User: A phenylalanine on one helix of my target, a putative pterin-4-alpha-carbinolamine dehydratase, sits amid a cluster of methionines from a 65-residue minibinder.

The target sequence is: MKTLTEEQIKERLEKLEYWDLEEGFLVTSLDFKDFADAFAMMTRIAFEAEALQHHPEWSNVYNNLTIRLNTHDADGITEKDFKLATRIEEIIKG

The starting binder is: RNIKFDPDDPDYEERLERLMTEGAREFLKMGLTPEEVMKHMPSNMSEEDYEAALQMLKEAYAALQ

Here is the predicted structure of the unmutated complex.
């Protein structure tokens, strides 16, 4: 699987609203009212990750959900990362 | 970037309920138990949050059947 160059990543990020490039990962952070609401979002995203067979490095602390995407086996960011990032953004926007 | 979901949005509660229900429905179709679904979640949850999450999944499953 081919990794994208930094220029390709920046170009694609221009089409997304919620993601930044940080230390080789596409990163977003979401704050909710409480844990239950964060978990509702986690549940919805977990299914998308399973459907795409591409899983985030993510963490939850109470009402915060941090999502970090890269392709570990490729040691970089690939098309799969952007597919999942785009899908998550669509879910966030409703 | 830090995105805040606004709890004062009139659609907020409906949106979050829909997210929970949609996700749970798909995992139920896959035949996963609530405990198996938890394996797909971040691994750093406290015991308290894990038990709350598990209860939420069980209630969502019950409502869907």

How should I read the mutations?

Expert: Each round is compared with the running best. All structures and effects are computed, and none has been confirmed by experiment.

User: What happens on mutating binder alanine 53 to glycine?

Expert: It is predicted to strengthen binding and joins the running best. Alanine in the third helix rests against target Phe35 and Phe39, which glycine only grazes. Removing the methyl may let the binder settle differently, as its Pro42 now reaches target Asn60.

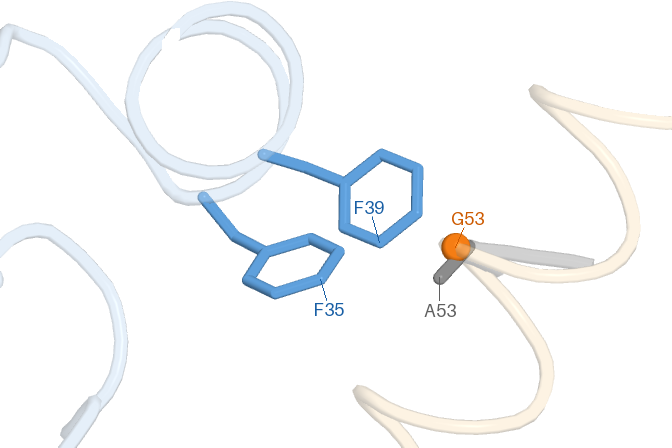
Alanine 53 to glycine beside target Phe35 and Phe39, with the old side chain gray, the new one orange and target residues blue. The close-ups each come from a single predicted structure, whose polar contacts are dashed; some don't hold up in repeat predictions, and the text doesn't count them.

User: And arginine 15 to methionine, in the first helix?

Expert: Predicted binding is about the same, so Arg15 stays. A hydrogen bond to the backbone of target Ile92 gives way to nonpolar contact with target Met41 and Ile92, apparently an even trade.

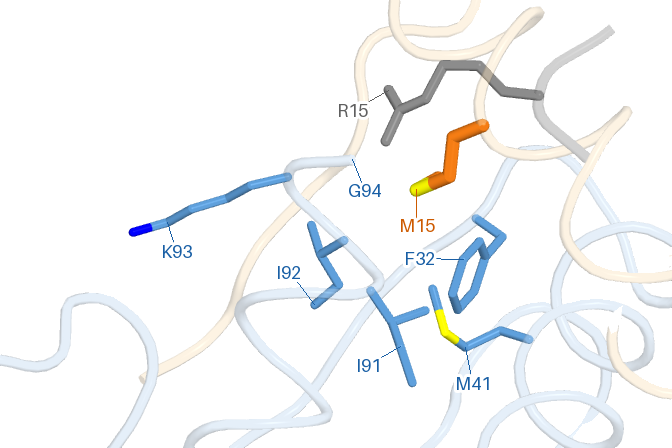
Arginine 15 to methionine near target Phe32, Met41 and Ile92.

User: What about arginine 1 to glutamine with leucine 57 to tyrosine?

Expert: The pair leaves predicted binding essentially unchanged and is dropped. Gln1 gives up arginine's contacts with target Glu17, Tyr18 and Asp20 and its backbone bond to Ser29. In the third helix, Tyr57 keeps target Phe39 and adds Thr43. These effects may cancel, but neither is isolated.

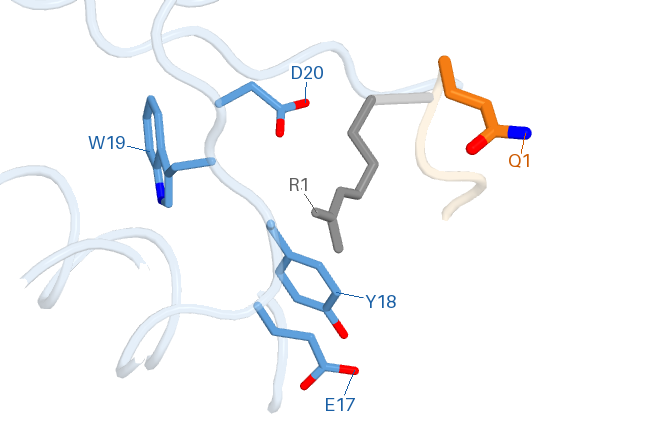
Arginine 1 to glutamine near target Glu17, Tyr18 and Asp20.

User: How does glycine 23 to asparagine fare?

Expert: It is predicted to weaken binding, so Gly23 remains. This first-helix glycine lightly brushes target Thr43 and Arg44. Asparagine presses against both and hydrogen bonds to the backbone of target Ala40, but binder Ile3 and Phe5 lose backbone bonds to target Ser29 and Asp31, respectively. Added bulk here may pull that distant pairing out of line.

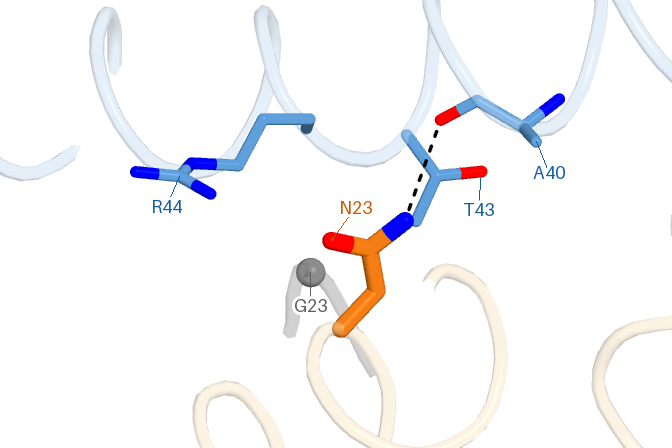
Glycine 23 to asparagine facing target Ala40, Thr43 and Arg44.

User: Phenylalanine 5 to tryptophan, together with glutamate 22 to arginine?

Expert: Little change in binding is predicted, and neither is kept. Trp5, in a loop, still meets target Phe32 and Met41 but loses Ile92 and the backbone bond to Asp31. In the first helix, Arg22 forfeits the salt bridge to target Arg44. The contacts don't explain why these losses cost so little.

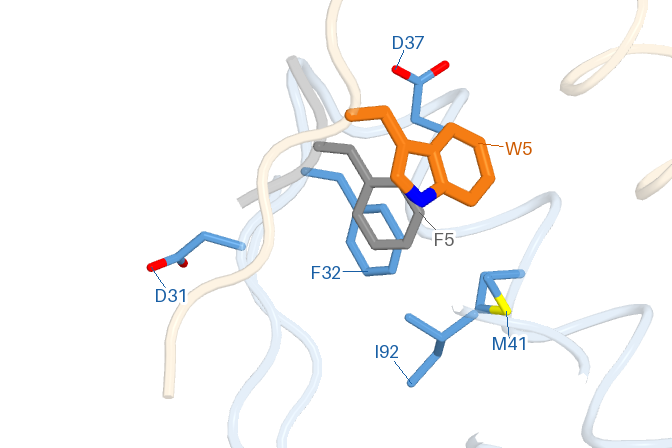
Phenylalanine 5 to tryptophan among target Asp31, Phe32, Met41 and Ile92.

User: What does asparagine 2 to tyrosine do in the binder's strand?

Expert: Predicted binding holds level, and Asn2 stays. Its hydrogen bond to target Asp31 is replaced by a ring lying across target Ser29 and Asp31, which seems to serve equally well.

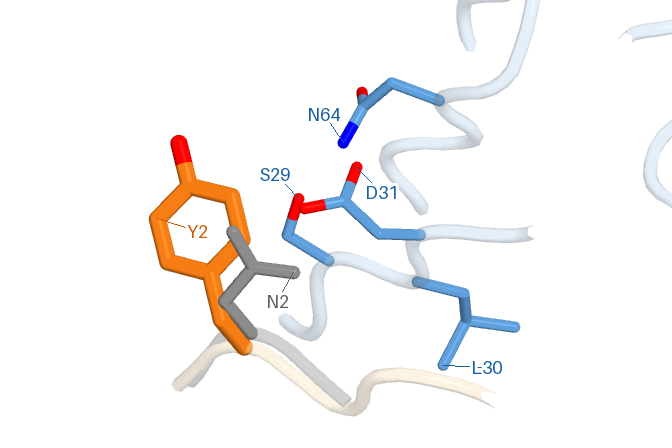
Asparagine 2 to tyrosine beside target Ser29 and Asp31.

User: And glutamate 26 to valine?

Expert: This mutation is predicted to weaken binding and is set aside. Both residues touch target Phe47 from the first helix, but with valine, binder Met30 loses that ring and binder Met41 loses target Ala46. Valine branches close to the backbone and suits helices less well, so it may disturb its neighbors.

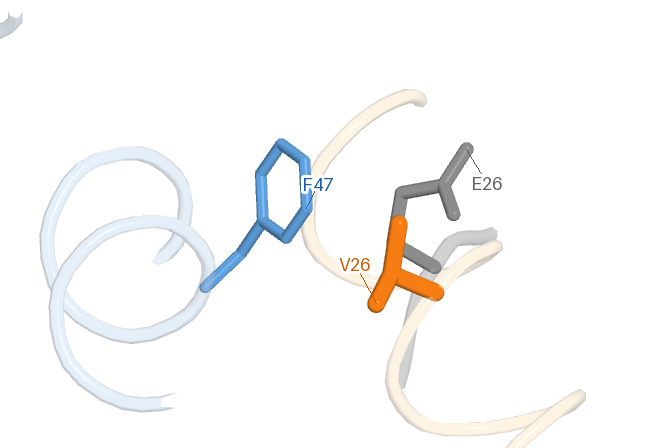
Glutamate 26 to valine against target Phe47.

User: What about the binder's methionine 41 to tryptophan?

Expert: Binding is predicted to weaken greatly, so methionine stays. From this loop, both side chains reach target Phe39, Met42, Thr43 and Ala46. The rigid indole probably wedges the surfaces apart, since binder Leu19, Met45 and Ala52 lose target Ala40, Phe39 and Phe35, respectively.

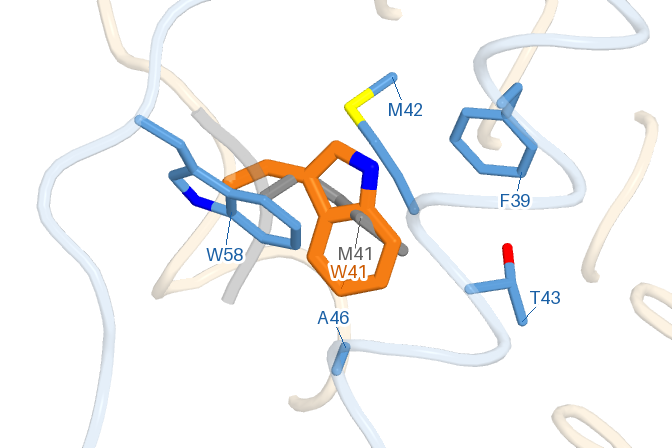
Binder methionine 41 to tryptophan among target Phe39, Met42, Thr43 and Ala46.

User: Methionine 20 to leucine, in the first helix?

Expert: No real difference in binding is predicted, and Met20 is retained. Leucine covers the same target residues, Phe39, Ala40 and Thr43, suggesting that either medium-sized hydrophobic side chain fits.

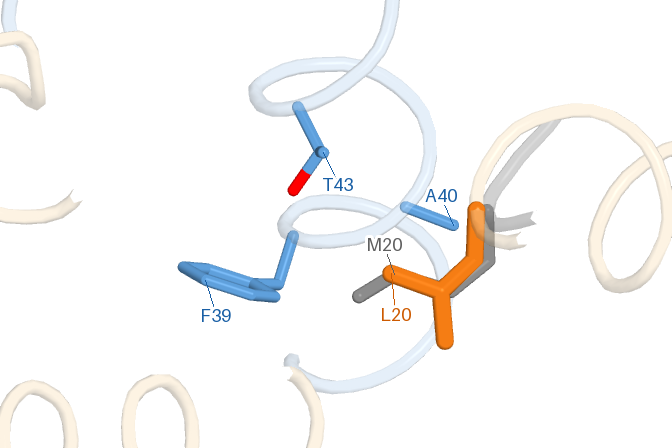
Methionine 20 to leucine beside target Phe39, Ala40 and Thr43.

User: How about glutamate 22 to aspartate plus proline 42 to aspartate?

Expert: Together they are predicted to weaken binding, and both are discarded. The shorter Asp22 loses the salt bridge to target Arg44. The loop proline lies against target Met42, Trp58, Ser59 and Asn60, whereas Asp42 keeps Trp58 and hydrogen bonds to the Asn60 backbone. The binder's N-terminus also loses hydrogen bonds. Charge may suit proline's partly nonpolar patch poorly, though either mutation could be responsible.

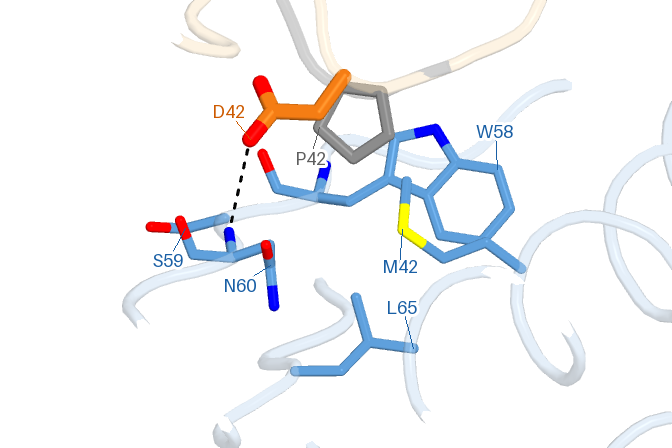
Proline 42 to aspartate near target Met42, Trp58, Ser59 and Asn60.

User: Lysine 4 to serine?

Expert: Modelled binding hardly moves, so Lys4 stays. Either residue at this strand position only skims target Asp31, leaving little to gain or lose.

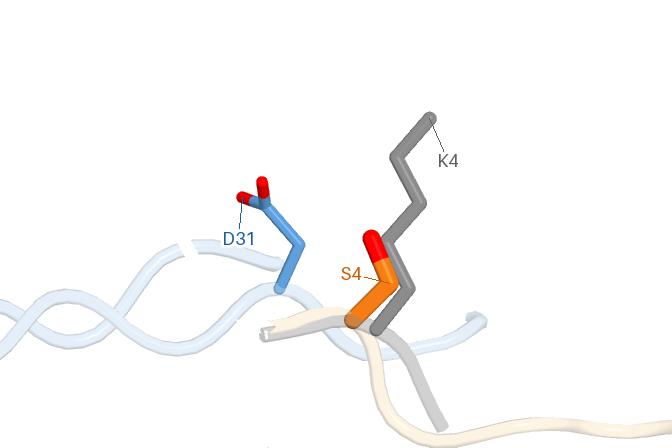
Lysine 4 to serine near target Asp31.

User: What follows from methionine 38 to glycine?

Expert: The prediction is weaker binding, and the running best keeps Met38. It reaches from the second helix to target Phe39, while glycine makes no lasting contact. That removes some of the ring's hydrophobic cover, and glycine's flexibility may also loosen the helix.

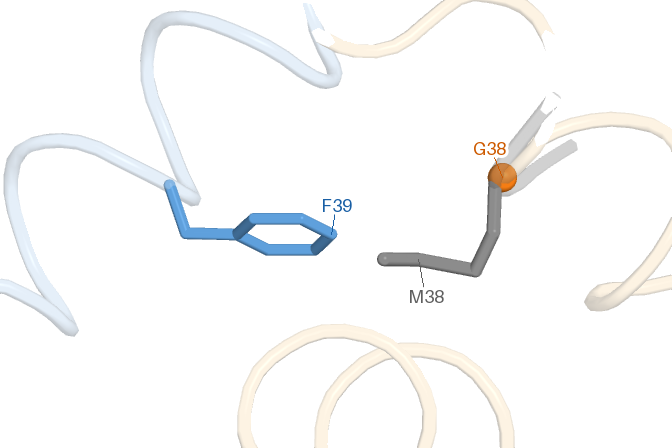
Methionine 38 to glycine near target Phe39.

User: And methionine 45 to isoleucine?

Expert: Isoleucine is predicted to strengthen binding and enters the running best alongside Gly53. This loop position switches from target Phe35 and Phe39 to target Met42 and Asn60. The compact, branched side chain may fit better between the target's helix and strand, while other binder residues still cover both rings.

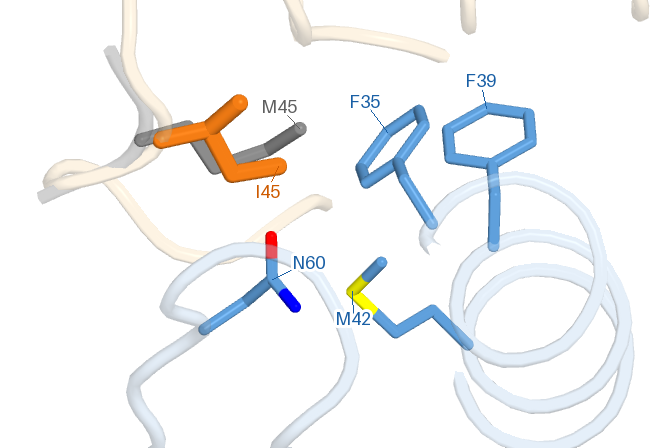
Methionine 45 to isoleucine among target Phe35, Phe39, Met42 and Asn60.

User: What about binder methionine 41 to isoleucine?

Expert: That is predicted to weaken binding, so it is not adopted. Isoleucine retains target Phe39 and Met42 but misses Thr43 and Ala46, and binder Ile45 loses target Met42. Taken with the tryptophan round, this suggests the site needs methionine's reach and flexibility without extra bulk.

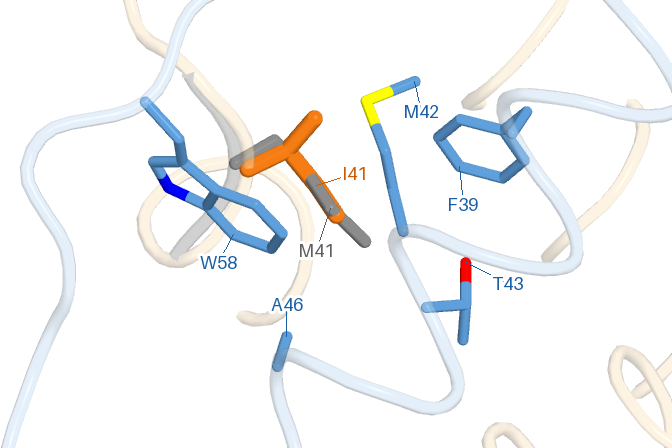
Binder methionine 41 to isoleucine among target Phe39, Met42, Thr43 and Ala46.

User: Arginine 15 to glutamate with leucine 19 to phenylalanine?

Expert: This pair is predicted to weaken binding sharply and is rejected. Glu15 loses the hydrogen bond to target Ile92 and finds no stable partner. Position 19, also in the first helix, leaves target Ala40, Met41 and Arg44 for Phe39 and Met42. The whole binder shifts, and its Arg1 loses hydrogen bonds to target Glu17, Asp20 and Ser29. The charge reversal, the larger ring or both could cause the move.

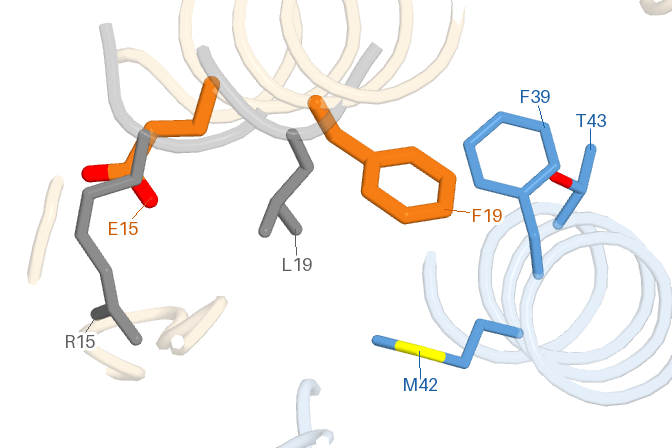
Leucine 19 to phenylalanine and arginine 15 to glutamate, with the old binder laid onto the new pose near target Phe39, Met42 and Thr43.

User: How does methionine 20 to leucine fare with Ile45 present?

Expert: Again, predicted binding is about equal, and Met20 stays. Both residues contact target Phe39, Ala40 and Thr43, so the tolerance seems to carry over.

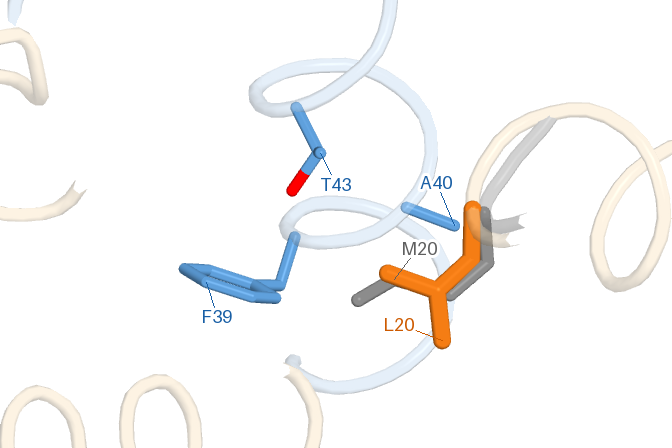
Methionine 20 to leucine facing target Phe39, Ala40 and Thr43.

User: Proline 7 to tyrosine with leucine 19 to aspartate?

Expert: Binding is expected to stay much the same, and neither goes forward. Tyr7, in a loop, makes fuller contact with target Lys33 than proline does. Asp19 loses target Met41 but keeps Ala40 and forms a salt bridge with Arg44. These gains may offset the lost hydrophobic contact and binder Arg15's lost bond to target Ile92.

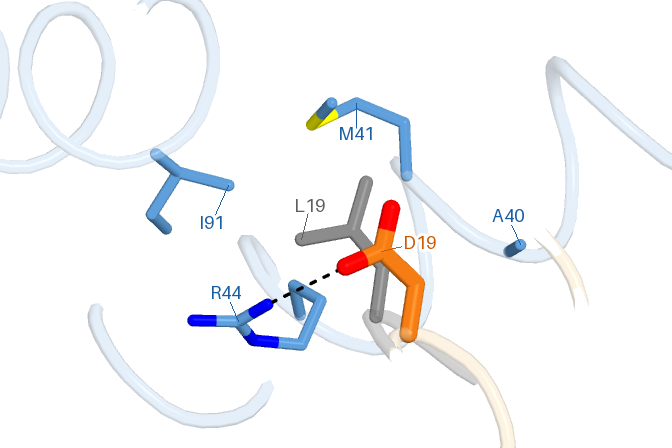
Leucine 19 to aspartate near target Ala40, Met41 and Arg44.

User: And arginine 1 to methionine with leucine 16 to methionine?

Expert: The combination is predicted to strengthen binding, and both join the running best. Met1 gives up target Glu17 and the Asp20 salt bridge, yet still lies against Tyr18 and keeps its backbone bonds to Asp20 and Ser29. In the first helix, Met16 retains leucine's contact with target Asp37 and extends to Phe32. That extra nonpolar contact may help, but the credit belongs to the pair.

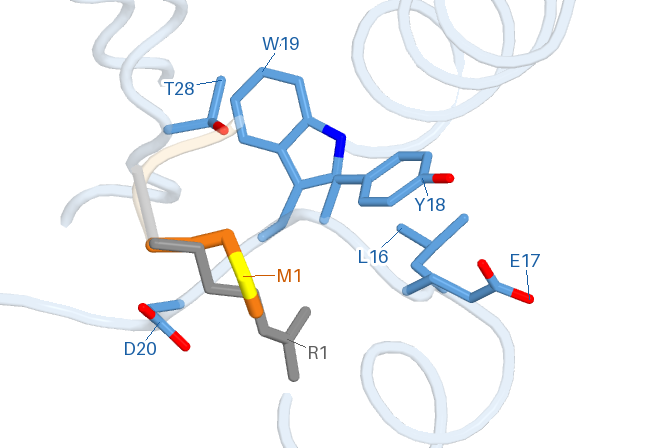
Arginine 1 to methionine near target Glu17, Tyr18 and Asp20.

User: What does asparagine 2 to arginine do?

Expert: It has no clear effect on predicted binding, so Asn2 remains. The hydrogen bond to target Asp31 becomes a salt bridge. Since tyrosine also fares similarly, this strand position seems undemanding.

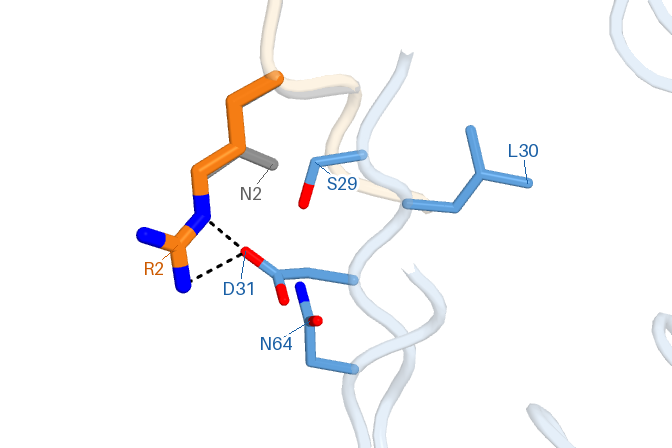
Asparagine 2 to arginine beside target Ser29 and Asp31.

User: Which design is best overall?

Expert: It combines alanine 53 to glycine, methionine 45 to isoleucine, arginine 1 to methionine and leucine 16 to methionine. It is predicted to bind far more strongly than the start, with a confidently modelled interface.

Its sequence is: MNIKFDPDDPDYEERMERLMTEGAREFLKMGLTPEEVMKHMPSNISEEDYEAGLQMLKEAYAALQ

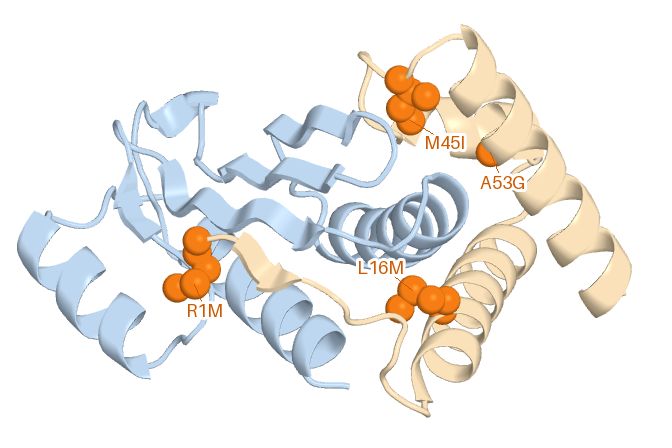
The whole final complex, with the target pale blue, the binder pale orange and side chains that differ from the start as orange spheres.

User: So what does this target want from a binder?

Expert: The predictions favor closely fitted hydrophobic cover for the target helix running from Phe35 to Phe47. Binder Met20, Met38, Met41, Met56 and Leu57 surround target Phe39, while binder Glu26, Phe27 and Met30 meet target Phe47. In the binder, they favor flexible methionine at 41, isoleucine at 45 and glycine at 23 and 53, with either methionine or leucine at 20.

On one flank, binder Pro42 lies against the target strand from Trp58 to Asn60. On the other, the binder's N-terminus makes backbone hydrogen bonds with target Ser29 and Asp31, with hydrophobic side chains at binder positions 3 and 5 and freedom at 2 and 4. Methionines at 1 and 16 are favored as a pair.

The predictions argue against asparagine at binder position 23, valine at 26, removing the side chain at 38, and bulky or branched replacements at 41. They also disfavor Asp22 with Asp42, and especially Glu15 with Phe19. A new hydrogen bond or salt bridge is not enough by itself, so judge each mutation by what happens across the whole interface.